The target is the flagellar protein FliT from Paenibacillus.

Target sequence: MMIQAMTFKLSQQIDDYLDLLNYAKLIGDLEWSADILQTLETLYNTGEEELRKDLEEQLWRQFDQVNARMMDLFVQIRQSEDEAHKQILLEQMWTLKLERITISQQLKTHTDKI

Starting antibody Fv, numbered sequentially along each chain: VH: QVQLQESGAELVRPGASVKLSCKASGYTSTDYQMNWVKQRPGQGLEWIGNIFPKSGNANYNQKFKDKATLTVDKSSNTAYIQLSSPTSEDSAVYYCTRIDEYGAYWGQGTTLTVSA VL: DIQLTQSPALMSASPGEKVTMTCSASSSVAVIYWYQQKPRSSPKPWIYLVFNLASGVPARFSGSGSGTSYSLTISSMEAEDAATYYCQQLKDNRYTFGGGTKLELK

Modelled complex:
């Protein structure tokens, strides 16, 4: 699974806690430093889950868009009486089939890891 | 097994139109596109365009739309690329390639040299 | 046409190192193919439909990504992996290539 960097808002929050950690270390507060480190660990884990959910949502959106385009082409092919035009539409359908196959494989792989 | 056989190396004078060919053999379907790819010495791959043999429909990279013309002879399973008004910038290896659901097939490449 | 930007343009790796190279698209695409090319040779199909290994490609290779960001990864570099790698996208029957990543053995 490819994981992108954390979201901008979560990254800002982590930066804030890193600043607090530096200050806690500066004044020698070991207990506060440990609490900050634990909070940072939780934020990193949350960031990974948010990236995973964002990727899944993006994949489903792409899948729906491809399926909608394929349905539109299917209707046009069924209604066409011009064989040359129909052949051009079939060539567009073939490329969308590759896209659908690829997105389906990504969704299956992503889901299987859950 | 699909095989793409390209025409032999060409040496042409500037402005002398040139036409390169790519013959598909083995188990092939005219439903698949044929792509043309340019590679200058030491440079990367540039997609020129493709043609779908069954419809004759061609798609071109905008960079090449005024340079290249793609045609096909369905009876011989042969695709062609014609380069208009060649210059030294057109000196390159030209590949034909066909893409399917399992990968791609590449010709051996045709070297075109346009003399100065 | 969709532009594909491969990064880095040139990289080196020692045997055993993990290698990752990227392919970024100017707009969203769903299908990426990867090719390996060695000097004086035609490009070879390497990865198709984003993450499927072409016939004969070692299992140490993998592909990943979606949308505008795609990657090719070698889990453990071997000397024979030194080559130039190209990505290609297929959206709207327009099959543009990236500029390539040249991978050298350190």
């Amino acid at each position: 699974m490819m994981i992108q960097a954390m979201t901008f808002k979560l990254s800002q929050q982590i930066d804030d806690y890193l600043d607090l950690l530096n200050y806690a270390k500066l004044i020698g507060d070991l207990e506060w430093s440990a609490d900050i480190l634990q909070t940072l660990e939780t934020l990193y884990n949350t960031g990974e889950e948010e990236l995973r959910k964002d990727l899944e949502e993006q994949l489903w959106r792409q899948f729906d868009q491809v399926n909608a385009r394929m349905m539109d082409l299917f209707v046009q092919i069924r209604q066409s009486e011009d064989e040359a035009h129909k052949q051009i539409l079939l060539e567009q359908m073939w490329t969308l089939k590759l896209e659908r196959i690829t997105i389906s494989q990504q969704l299956k792989t992503h889901t299987d890891k859950i | 097994q699909v095989q793409l056989q390209e025409s032999g190396a060409e040496l042409v004078r500037p402005g002398a139109s040139v036409k390169l060919s790519c013959k598909a053999s083995g188990y092939t379907s005219t439903d698949y596109q044929m792509n043309w790819v340019k590679q200058r010495p030491g440079q990367g791959l540039e997609w020129i365009g493709n043609i779908f043999p069954k419809s004759g429909n061609a798609n071109y990279n905008q960079k090449f739309k005024d340079k290249a013309t793609l045609t096909v002879d369905k009876s011989s399973n042969t695709a062609y690329i014609q380069l208009s008004s060649p210059t030294s910038e057109d000196s390159a290896v030209y590949y034909c390639t066909r893409i399917d659901e399992y990968g791609a097939y590449w010709g051996q490449g045709t070297t075109l040299t346009v003399s100065a | 046409d969709i532009q594909l930007t491969q990064s880095p343009a040139l990289m080196s790796a020692s045997p055993g190192e993990k290698v990752t190279m990227t392919c970024s698209a100017s707009s969203s695409v769903a299908v990426i193919y990867w090719y390996q090319q060695k000097p004086r040779s035609s490009p070879k199909p390497w990865i198709y439909l984003v993450f499927n290994l072409a016939s004969g490609v070692p299992a140490r290779f993998s592909g990943s990504g979606s949308g505008t960001s795609y990657s090719l990864t070698i889990s453990s570099m071997e000397a024979e992996d030194a080559a130039t790698y190209y990505c290609q996208q297929l959206k709207d029957n327009r099959y543009t290539f990236g500029g390539g990543t040249k991978l050298e053995l350190k």

Every structure and every shift in binding described here comes from computation, not from experiment.

## Mutant 1

The swaps are VL Val31→Glu and VL Asn93→Arg. Val31 rests against the target's Leu98 and Glu99, and Asn93 hydrogen-bonds to its Thr95. (Throughout, antibody positions are introduced with VH or VL, and their partners belong to FliT.)

Computed binding goes down sharply, and the starting Fv stays as the working design. The mutant cannot be placed reliably, so its contacts are unknown. A carboxylate beside target Glu99 may be repelled, while arginine is probably too long to copy the asparagine's bond.

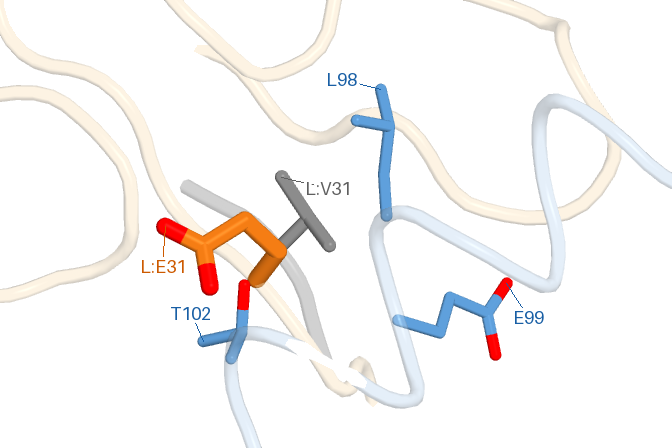
VL Val31→Glu overlaid on the earlier pose near target Leu98, Glu99 and Thr102, with the old side chain gray, the new one orange and target residues blue. Dashes in these pictures mark polar contacts in a single prediction; the description keeps to bonds found in a majority of the models.

## Mutant 2

This mutant combines VH Tyr32→Phe, VH Ile99→Thr, VH Glu101→Leu and VL Tyr95→Asp. Tyr32 lies against target Trp94, which Ile99 only grazes. Glu101 brushes Leu98, and Tyr95 brushes Trp94 and Thr95.

The result is a large drop in computed binding, with no dependable model of the complex. Three swaps alter the surroundings of target Trp94 at once, but none can be singled out.

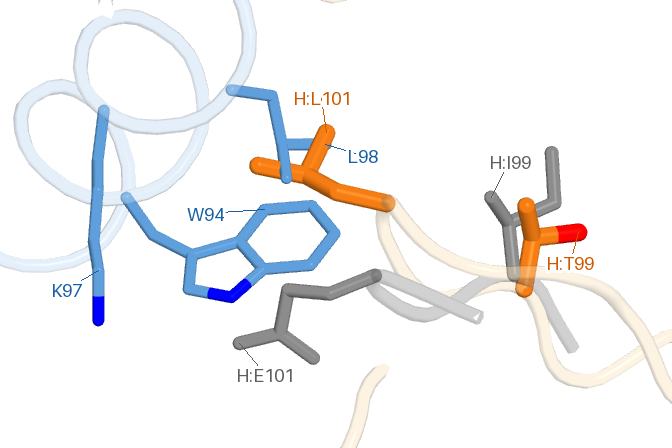
VH Glu101→Leu and Ile99→Thr overlaid on the earlier pose, with target Trp94, Lys97 and Leu98.

## Mutant 3

VH Lys54→Arg and VL Phe51→Tyr come with VL Leu90→Phe and VL Tyr95→Asp. Lys54 contacts target Gln87, and Phe51 covers Gln105 and Gln106. Leu90 lightly meets Thr95 and Leu98, as Tyr95 does Trp94 and Thr95.

Computed binding goes far down, and the pose is uncertain. Asp95 is shared with mutant 2, making it a suspect, though the larger rings could also crowd the interface.

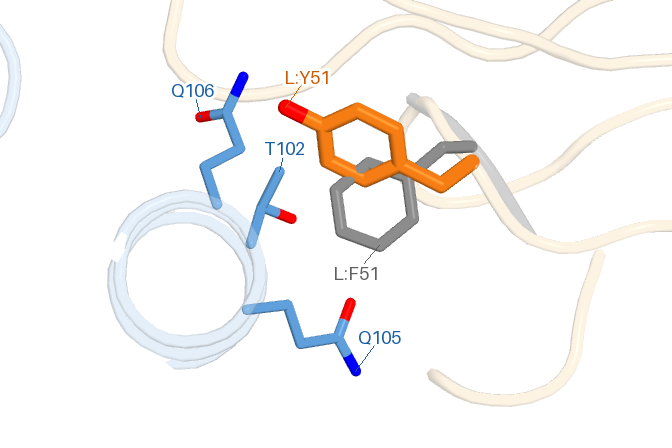
VL Phe51→Tyr overlaid on the earlier pose, with target Thr102, Gln105 and Gln106.

## Mutant 4

Here the swaps are VH Gln33→Met, VL Ala30→Gly, VL Asn52→Asp and VL Tyr95→Arg. Gln33 and Tyr95 skim target Trp94, Ala30 sits against Glu99 and Ile103, and Asn52 hydrogen-bonds to Gln105.

Down goes computed binding, by a wide margin, and no trustworthy pose emerges. Glycine removes a contacting methyl group and aspartate cannot donate a side-chain hydrogen bond; either might contribute.

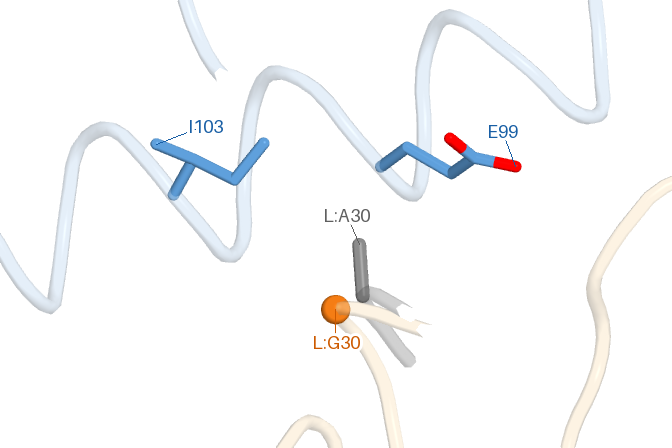
VL Ala30→Gly overlaid on the earlier pose, with target Glu99 and Ile103.

## Mutant 5

Two tryptophans enter, through VH Ser55→Trp and VH Glu101→Trp. Ser55 touches target Gln87 and hydrogen-bonds to Glu91, while Glu101 just reaches Leu98.

Computed binding goes down steeply, leaving the Fv's position unresolved. Losing the serine hydroxyl probably costs the bond to target Glu91, and either indole may be too bulky.

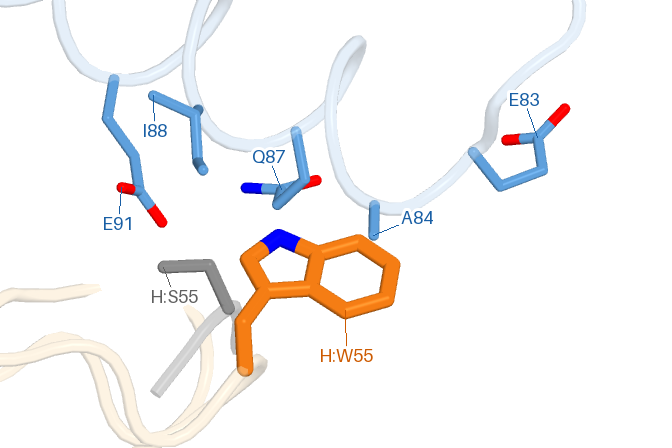
VH Ser55→Trp overlaid on the earlier pose, with target Glu83, Ala84, Gln87, Ile88 and Glu91.

## Mutant 6

VL Val50→Phe is paired with VL Leu90→Met. Val50 presses against target Thr102, and Leu90 makes slight contact with Thr95 and Leu98.

This pair sends computed binding far down, again without a reliable pose. A ring may not fit where valine already meets the target helix. The working design is still the starting Fv.

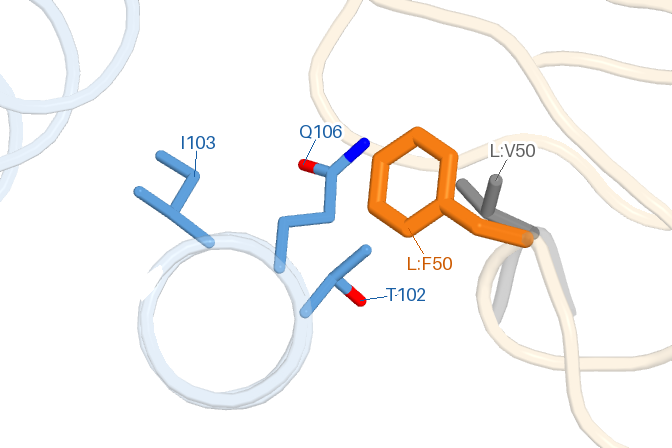
VL Val50→Phe overlaid on the earlier pose, with target Thr102, Ile103 and Gln106.

## Mutant 7

The swaps are VH Gln33→Phe and VL Phe51→Leu. Gln33 only grazes target Trp94, whereas Phe51 lies across Gln105 and Gln106.

Computed binding goes up, and this becomes the working design. Phe33 rests on target Glu91, and Leu51 keeps the Gln106 contact. VH Asn57 gains a hydrogen bond to Glu91, the VL Val29 backbone gains one to Gln62, and VL Leu49 shifts from Leu98 to Thr102. Adding bulk on one side and trimming it on the other may seat the Fv better, but the two effects cannot be separated.

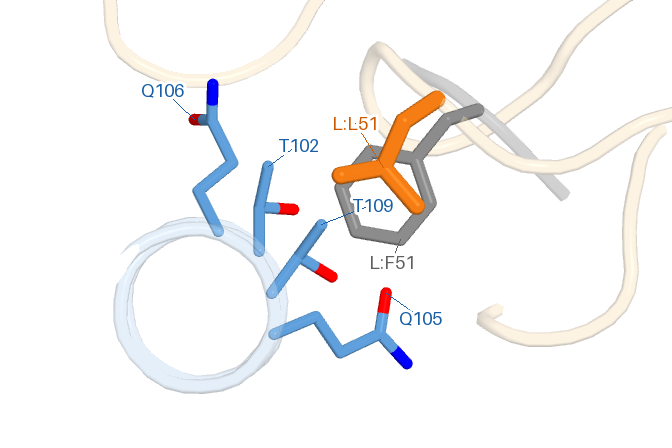
VL Phe51→Leu with target Thr102, Gln105, Gln106 and Thr109.

## Mutant 8

VH Tyr102→Asp accompanies VL Ala30→Gly. Tyr102 has no lasting contact with FliT, while Ala30 meets target Glu99 and Ile103.

Computed binding goes down, so neither swap is kept. Asp102 makes no steady contact either, and Gly30 only skims target Glu99 and Thr102. VL Ser28 and Val29 lose their hydrogen bonds to Gln62, and VL Val50 leaves Gln106. Glycine plausibly loosens this loop as well as removing a contact.

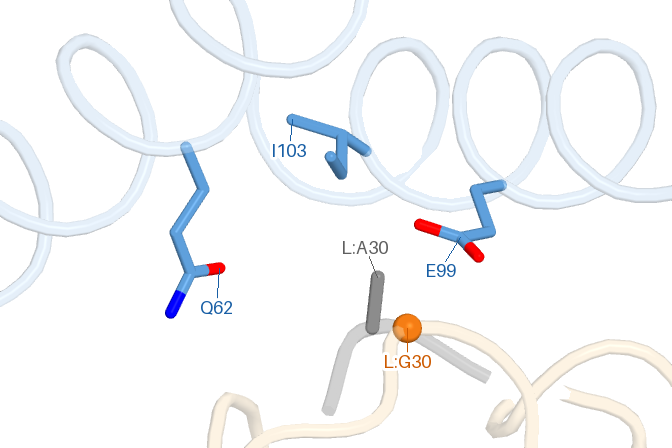
VL Ala30→Gly with target Gln62, Glu99 and Ile103.

## Mutant 9

This mutant carries VH Ser55→Tyr and VL Tyr95→Gln. Ser55 touches target Gln87 and bonds to Glu91; Tyr95 brushes Trp94 and Thr95.

Relative to the working design, computed binding goes down. Tyr55 retains the Gln87 contact but not the Glu91 bond, and Gln95 has no steady partner. VL Asn93 also loses its bonds to target Thr95 and the Glu91 backbone. As with tryptophan, a large ring at VH 55 seems a poor substitute for a short hydroxyl.

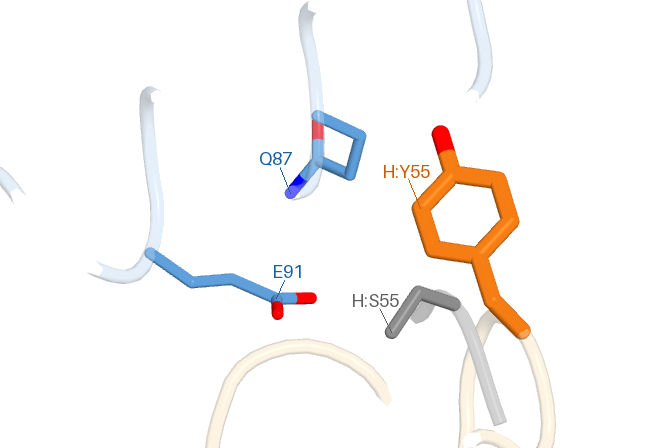
VH Ser55→Tyr with target Gln87 and Glu91.

## Mutant 10

VH Phe52→Tyr is made together with VL Ala30→Val. Phe52 lies against target Glu91, and Ala30 against Glu99 and Ile103.

With these swaps computed binding goes up, and both enter the working design. Tyr52 keeps the Glu91 contact, while Val30 spans Glu99, Thr102 and Ile103. The gain comes despite VL Val29 losing its bond to Gln62 and VL Val50 its contact with Gln106. Valine's extra methyl groups probably fill the helix surface better, although the tyrosine may also help.

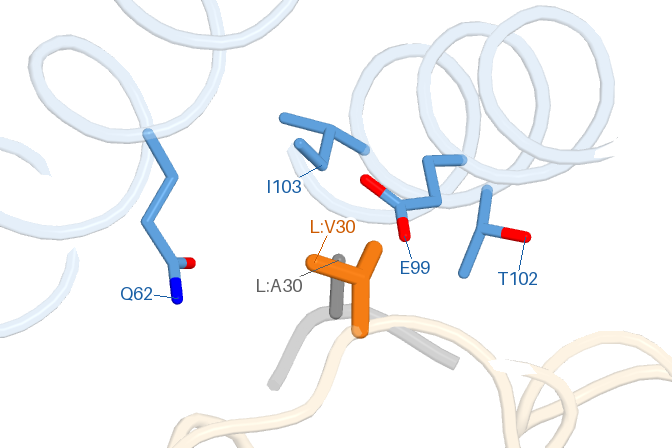
VL Ala30→Val with target Gln62, Glu99, Thr102 and Ile103.

## Mutant 11

Two neighbors shrink, in VL Val30→Gly and VL Val31→Ala. Val30 contacts target Glu99, Thr102 and Ile103, and Val31 contacts Leu98 and Glu99.

Computed binding goes down heavily. Both new residues merely graze target Glu99 and Thr102, and VL Asn93 loses its bond to Thr95. VL Asp92 gains a salt bridge to target Arg69, but VL Lys91 also comes close to that like charge. The lost packing of the two valines is the likely cost.

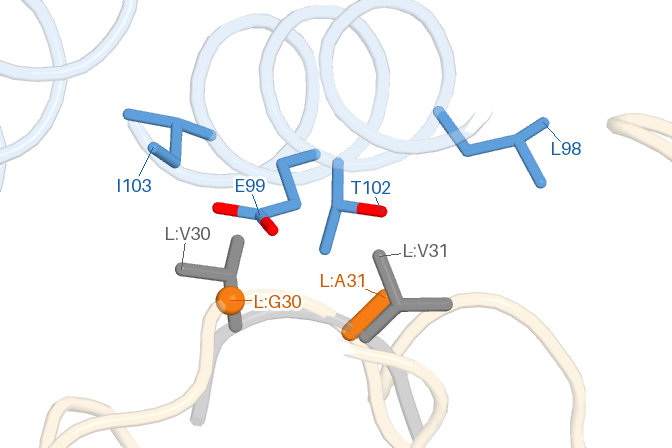
VL Val30→Gly and Val31→Ala with target Leu98, Glu99, Thr102 and Ile103.

## Mutant 12

Now VL Val30→Gly is combined with VL Leu51→Phe. Val30 spans target Glu99, Thr102 and Ile103, and Leu51 touches Gln106.

The pair brings computed binding down. Gly30 hardly reaches the target. Phe51 contacts Thr102 and Gln106, but VL Leu49 loses Thr102 and the VL Gly65 backbone loses its bond to Gln106. The ring may displace its neighbors, adding to the gap left by glycine.

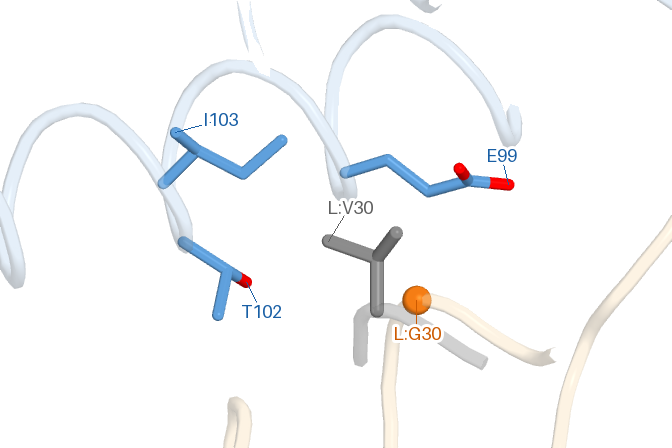
VL Val30→Gly with target Glu99, Thr102 and Ile103.

## Mutant 13

VH Tyr32→Phe and VH Tyr52→Phe join VL Val30→Gly and VL Val31→Ala. The tyrosines rest on target Trp94 and Glu91 respectively, and the valines together cover Leu98, Glu99, Thr102 and Ile103.

A large fall in computed binding follows. Phe52 still meets Glu91, but Phe32, Gly30 and Ala31 make only faint contacts. The VL pair gave a large fall in mutant 11 too, so little can be concluded about the two hydroxyls.

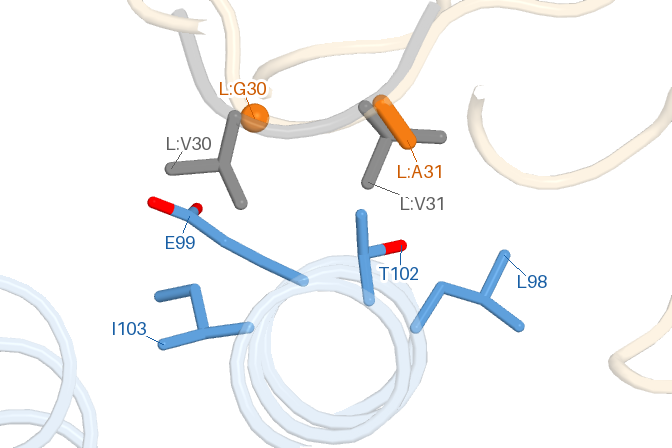
VL Val30→Gly and Val31→Ala with target Leu98, Glu99, Thr102 and Ile103.

## Mutant 14

The swaps are VH Phe33→Glu and VL Tyr95→Lys. In the working design, Phe33 lies against target Glu91 and Trp94, and Tyr95 grazes Trp94.

Computed binding goes down greatly. Glu33 puts a negative charge next to target Glu91, and Lys95 finds no steady partner. VH Ser55 loses its bond to Glu91, while Trp94 loses both its contact with VH Tyr32 and its bond to the VH Asp31 backbone. Charge repulsion and the missing ring probably unsettle this whole patch.

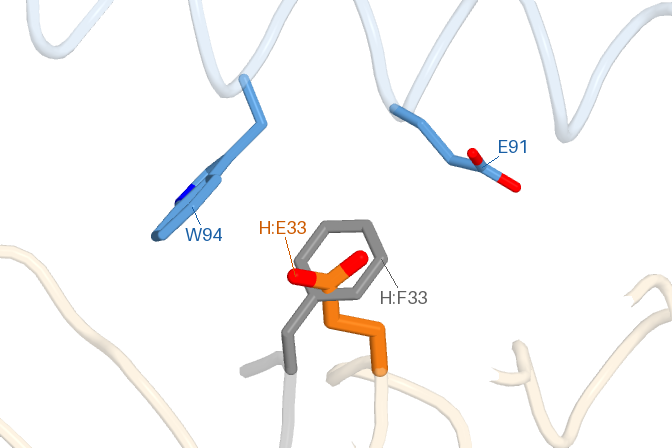
VH Phe33→Glu with target Glu91 and Trp94.

## Mutant 15

This mutant has VH Pro53→Val, VH Ala58→Thr, VH Ile99→Val and VL Val31→Thr. Pro53 and Ala58 have no steady target contact, Ile99 brushes Trp94, and Val31 sits against Leu98 and Glu99.

Up goes computed binding, and all four swaps pass into the working design. Thr31 hydrogen-bonds to target Thr102, Val99 skims Trp94 and Leu98, and Val53 and Thr58 stay clear. VH Glu101 now contacts Ile101, VL Val29 regains Gln62 and VL Val50 regains Gln106, though VH Tyr32 eases off Trp94. Threonine keeps valine's branched shape while adding a hydroxyl, a plausible benefit, but the VH swaps may contribute by reshaping their loops.

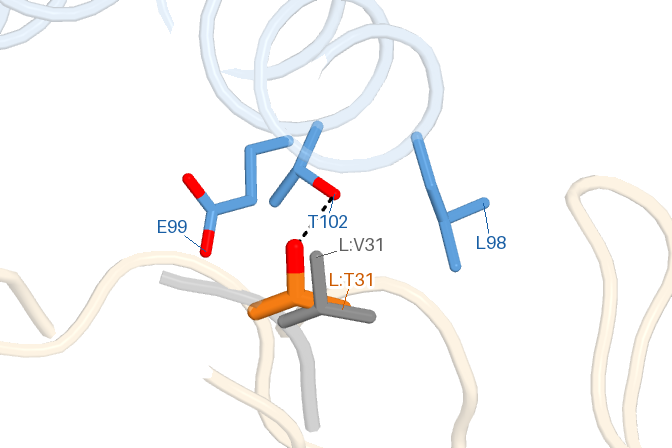
VL Val31→Thr with target Leu98, Glu99 and Thr102.

## Mutant 16

VH Tyr32→Arg and VH Asn57→Gly come with VL Val30→Arg and VL Leu90→Val. Tyr32 grazes target Trp94, and Asn57 touches and hydrogen-bonds to Glu91. Val30 covers Glu99, Thr102 and Ile103, and Leu90 brushes Thr95, Leu98 and Glu99.

Computed binding goes sharply down. Arg32 lies against Trp94, and Arg30 contacts Val66 and Ile103 and forms a salt bridge with Glu99. However, Gly57 abandons Glu91, Val90 brushes only Thr95, and VL Val29 loses its bond to Gln62. An exposed salt bridge often yields little, and here the losses apparently outweigh it.

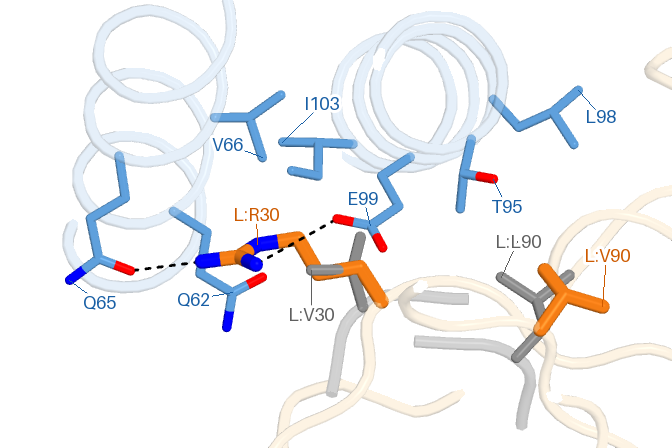
VL Val30→Arg and Leu90→Val with target Gln62, Gln65, Val66, Thr95, Leu98, Glu99 and Ile103.

## Mutant 17

The swaps are VL Tyr33→Arg and VL Lys91→Arg. Tyr33 just reaches target Leu98, and Lys91 just reaches Glu99.

Computed binding goes a long way down. Arg91 forms a salt bridge with Glu99 and VL Asn93 adds a backbone bond to Thr95, but Arg33 has no steady contact and VH Asp31 loses its bond to Trp94. These contacts do not explain so large a fall; perhaps the tyrosine supports the neighboring loops.

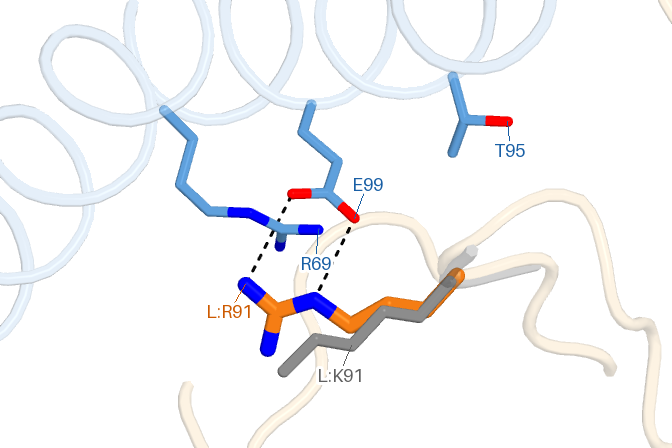
VL Lys91→Arg with target Arg69, Thr95 and Glu99.

## Mutant 18

VH Tyr32→Met is paired with VL Leu51→Phe. Tyr32 skims target Trp94, and Leu51 rests on Gln106.

Computed binding goes down, leaving the working design unchanged. Met32 also skims Trp94, and Phe51 covers Gln105 and Gln106. VL Asp92 gains a salt bridge to Arg69, but both bonds to Gln62 vanish and VL Leu49 loses Thr102. That last loss also appeared in mutant 12, suggesting that the ring shifts how VL sits.

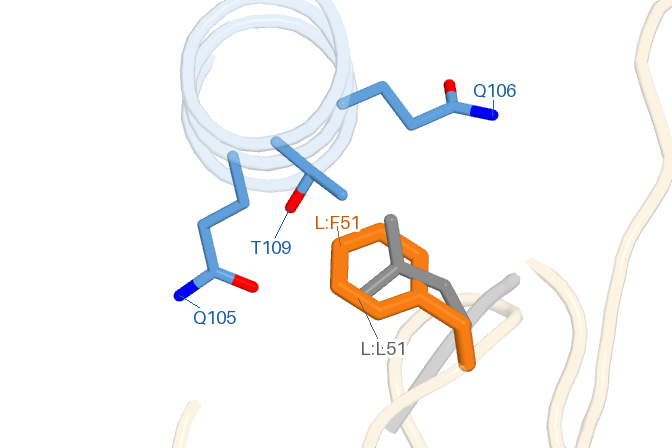
VL Leu51→Phe with target Gln105, Gln106 and Thr109.

## The resulting design

The best design is mutant 15, which also carries the swaps of mutants 7 and 10. Its computed binding is far above that of the start, and its modelled interface is confident.

Final sequences: VH: QVQLQESGAELVRPGASVKLSCKASGYTSTDYFMNWVKQRPGQGLEWIGNIYVKSGNTNYNQKFKDKATLTVDKSSNTAYIQLSSPTSEDSAVYYCTRVDEYGAYWGQGTTLTVSA VL: DIQLTQSPALMSASPGEKVTMTCSASSSVVTIYWYQQKPRSSPKPWIYLVLNLASGVPARFSGSGSGTSYSLTISSMEAEDAATYYCQQLKDNRYTFGGGTKLELK

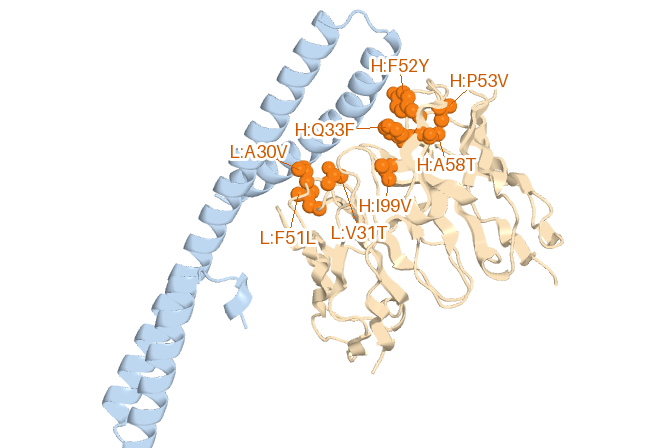
The whole final complex, with the target pale blue, the binder pale orange and side chains that differ from the start as orange spheres.

## What FliT wants from a binder

The predictions favor a close fit along the target helix from Gln87 to Gln106. Every mutant combined swaps, so preferences at single positions remain inferences.

On VH, they favor aromatic rings at 33 and 52 against target Glu91, with Phe33 also meeting Trp94. Short hydrogen-bond donors, Ser55 and Asn57, satisfy the Glu91 carboxylate.

On VL, they favor compact branched side chains: Val30 against target Glu99, Thr102 and Ile103, Thr31 bonding to Thr102, and Leu49, Val50 and Leu51 covering Leu98, Thr102 and Gln106. Small polar residues secure the edges, with Ser28 bonding to target Gln62, Ser66 to Gln58, Asn52 to Gln105 and Asn93 to Thr95.

The predictions argue against acids facing target Glu91 or Glu99, glycine at VL 30, and large rings at VH 55 or VL 50 and 51. Every mutant replacing VH Tyr32 or VL Tyr95 lowers computed binding, so both are best kept despite their light contacts. New salt bridges never come with a predicted gain, and are a poor trade for existing packing and hydrogen bonds.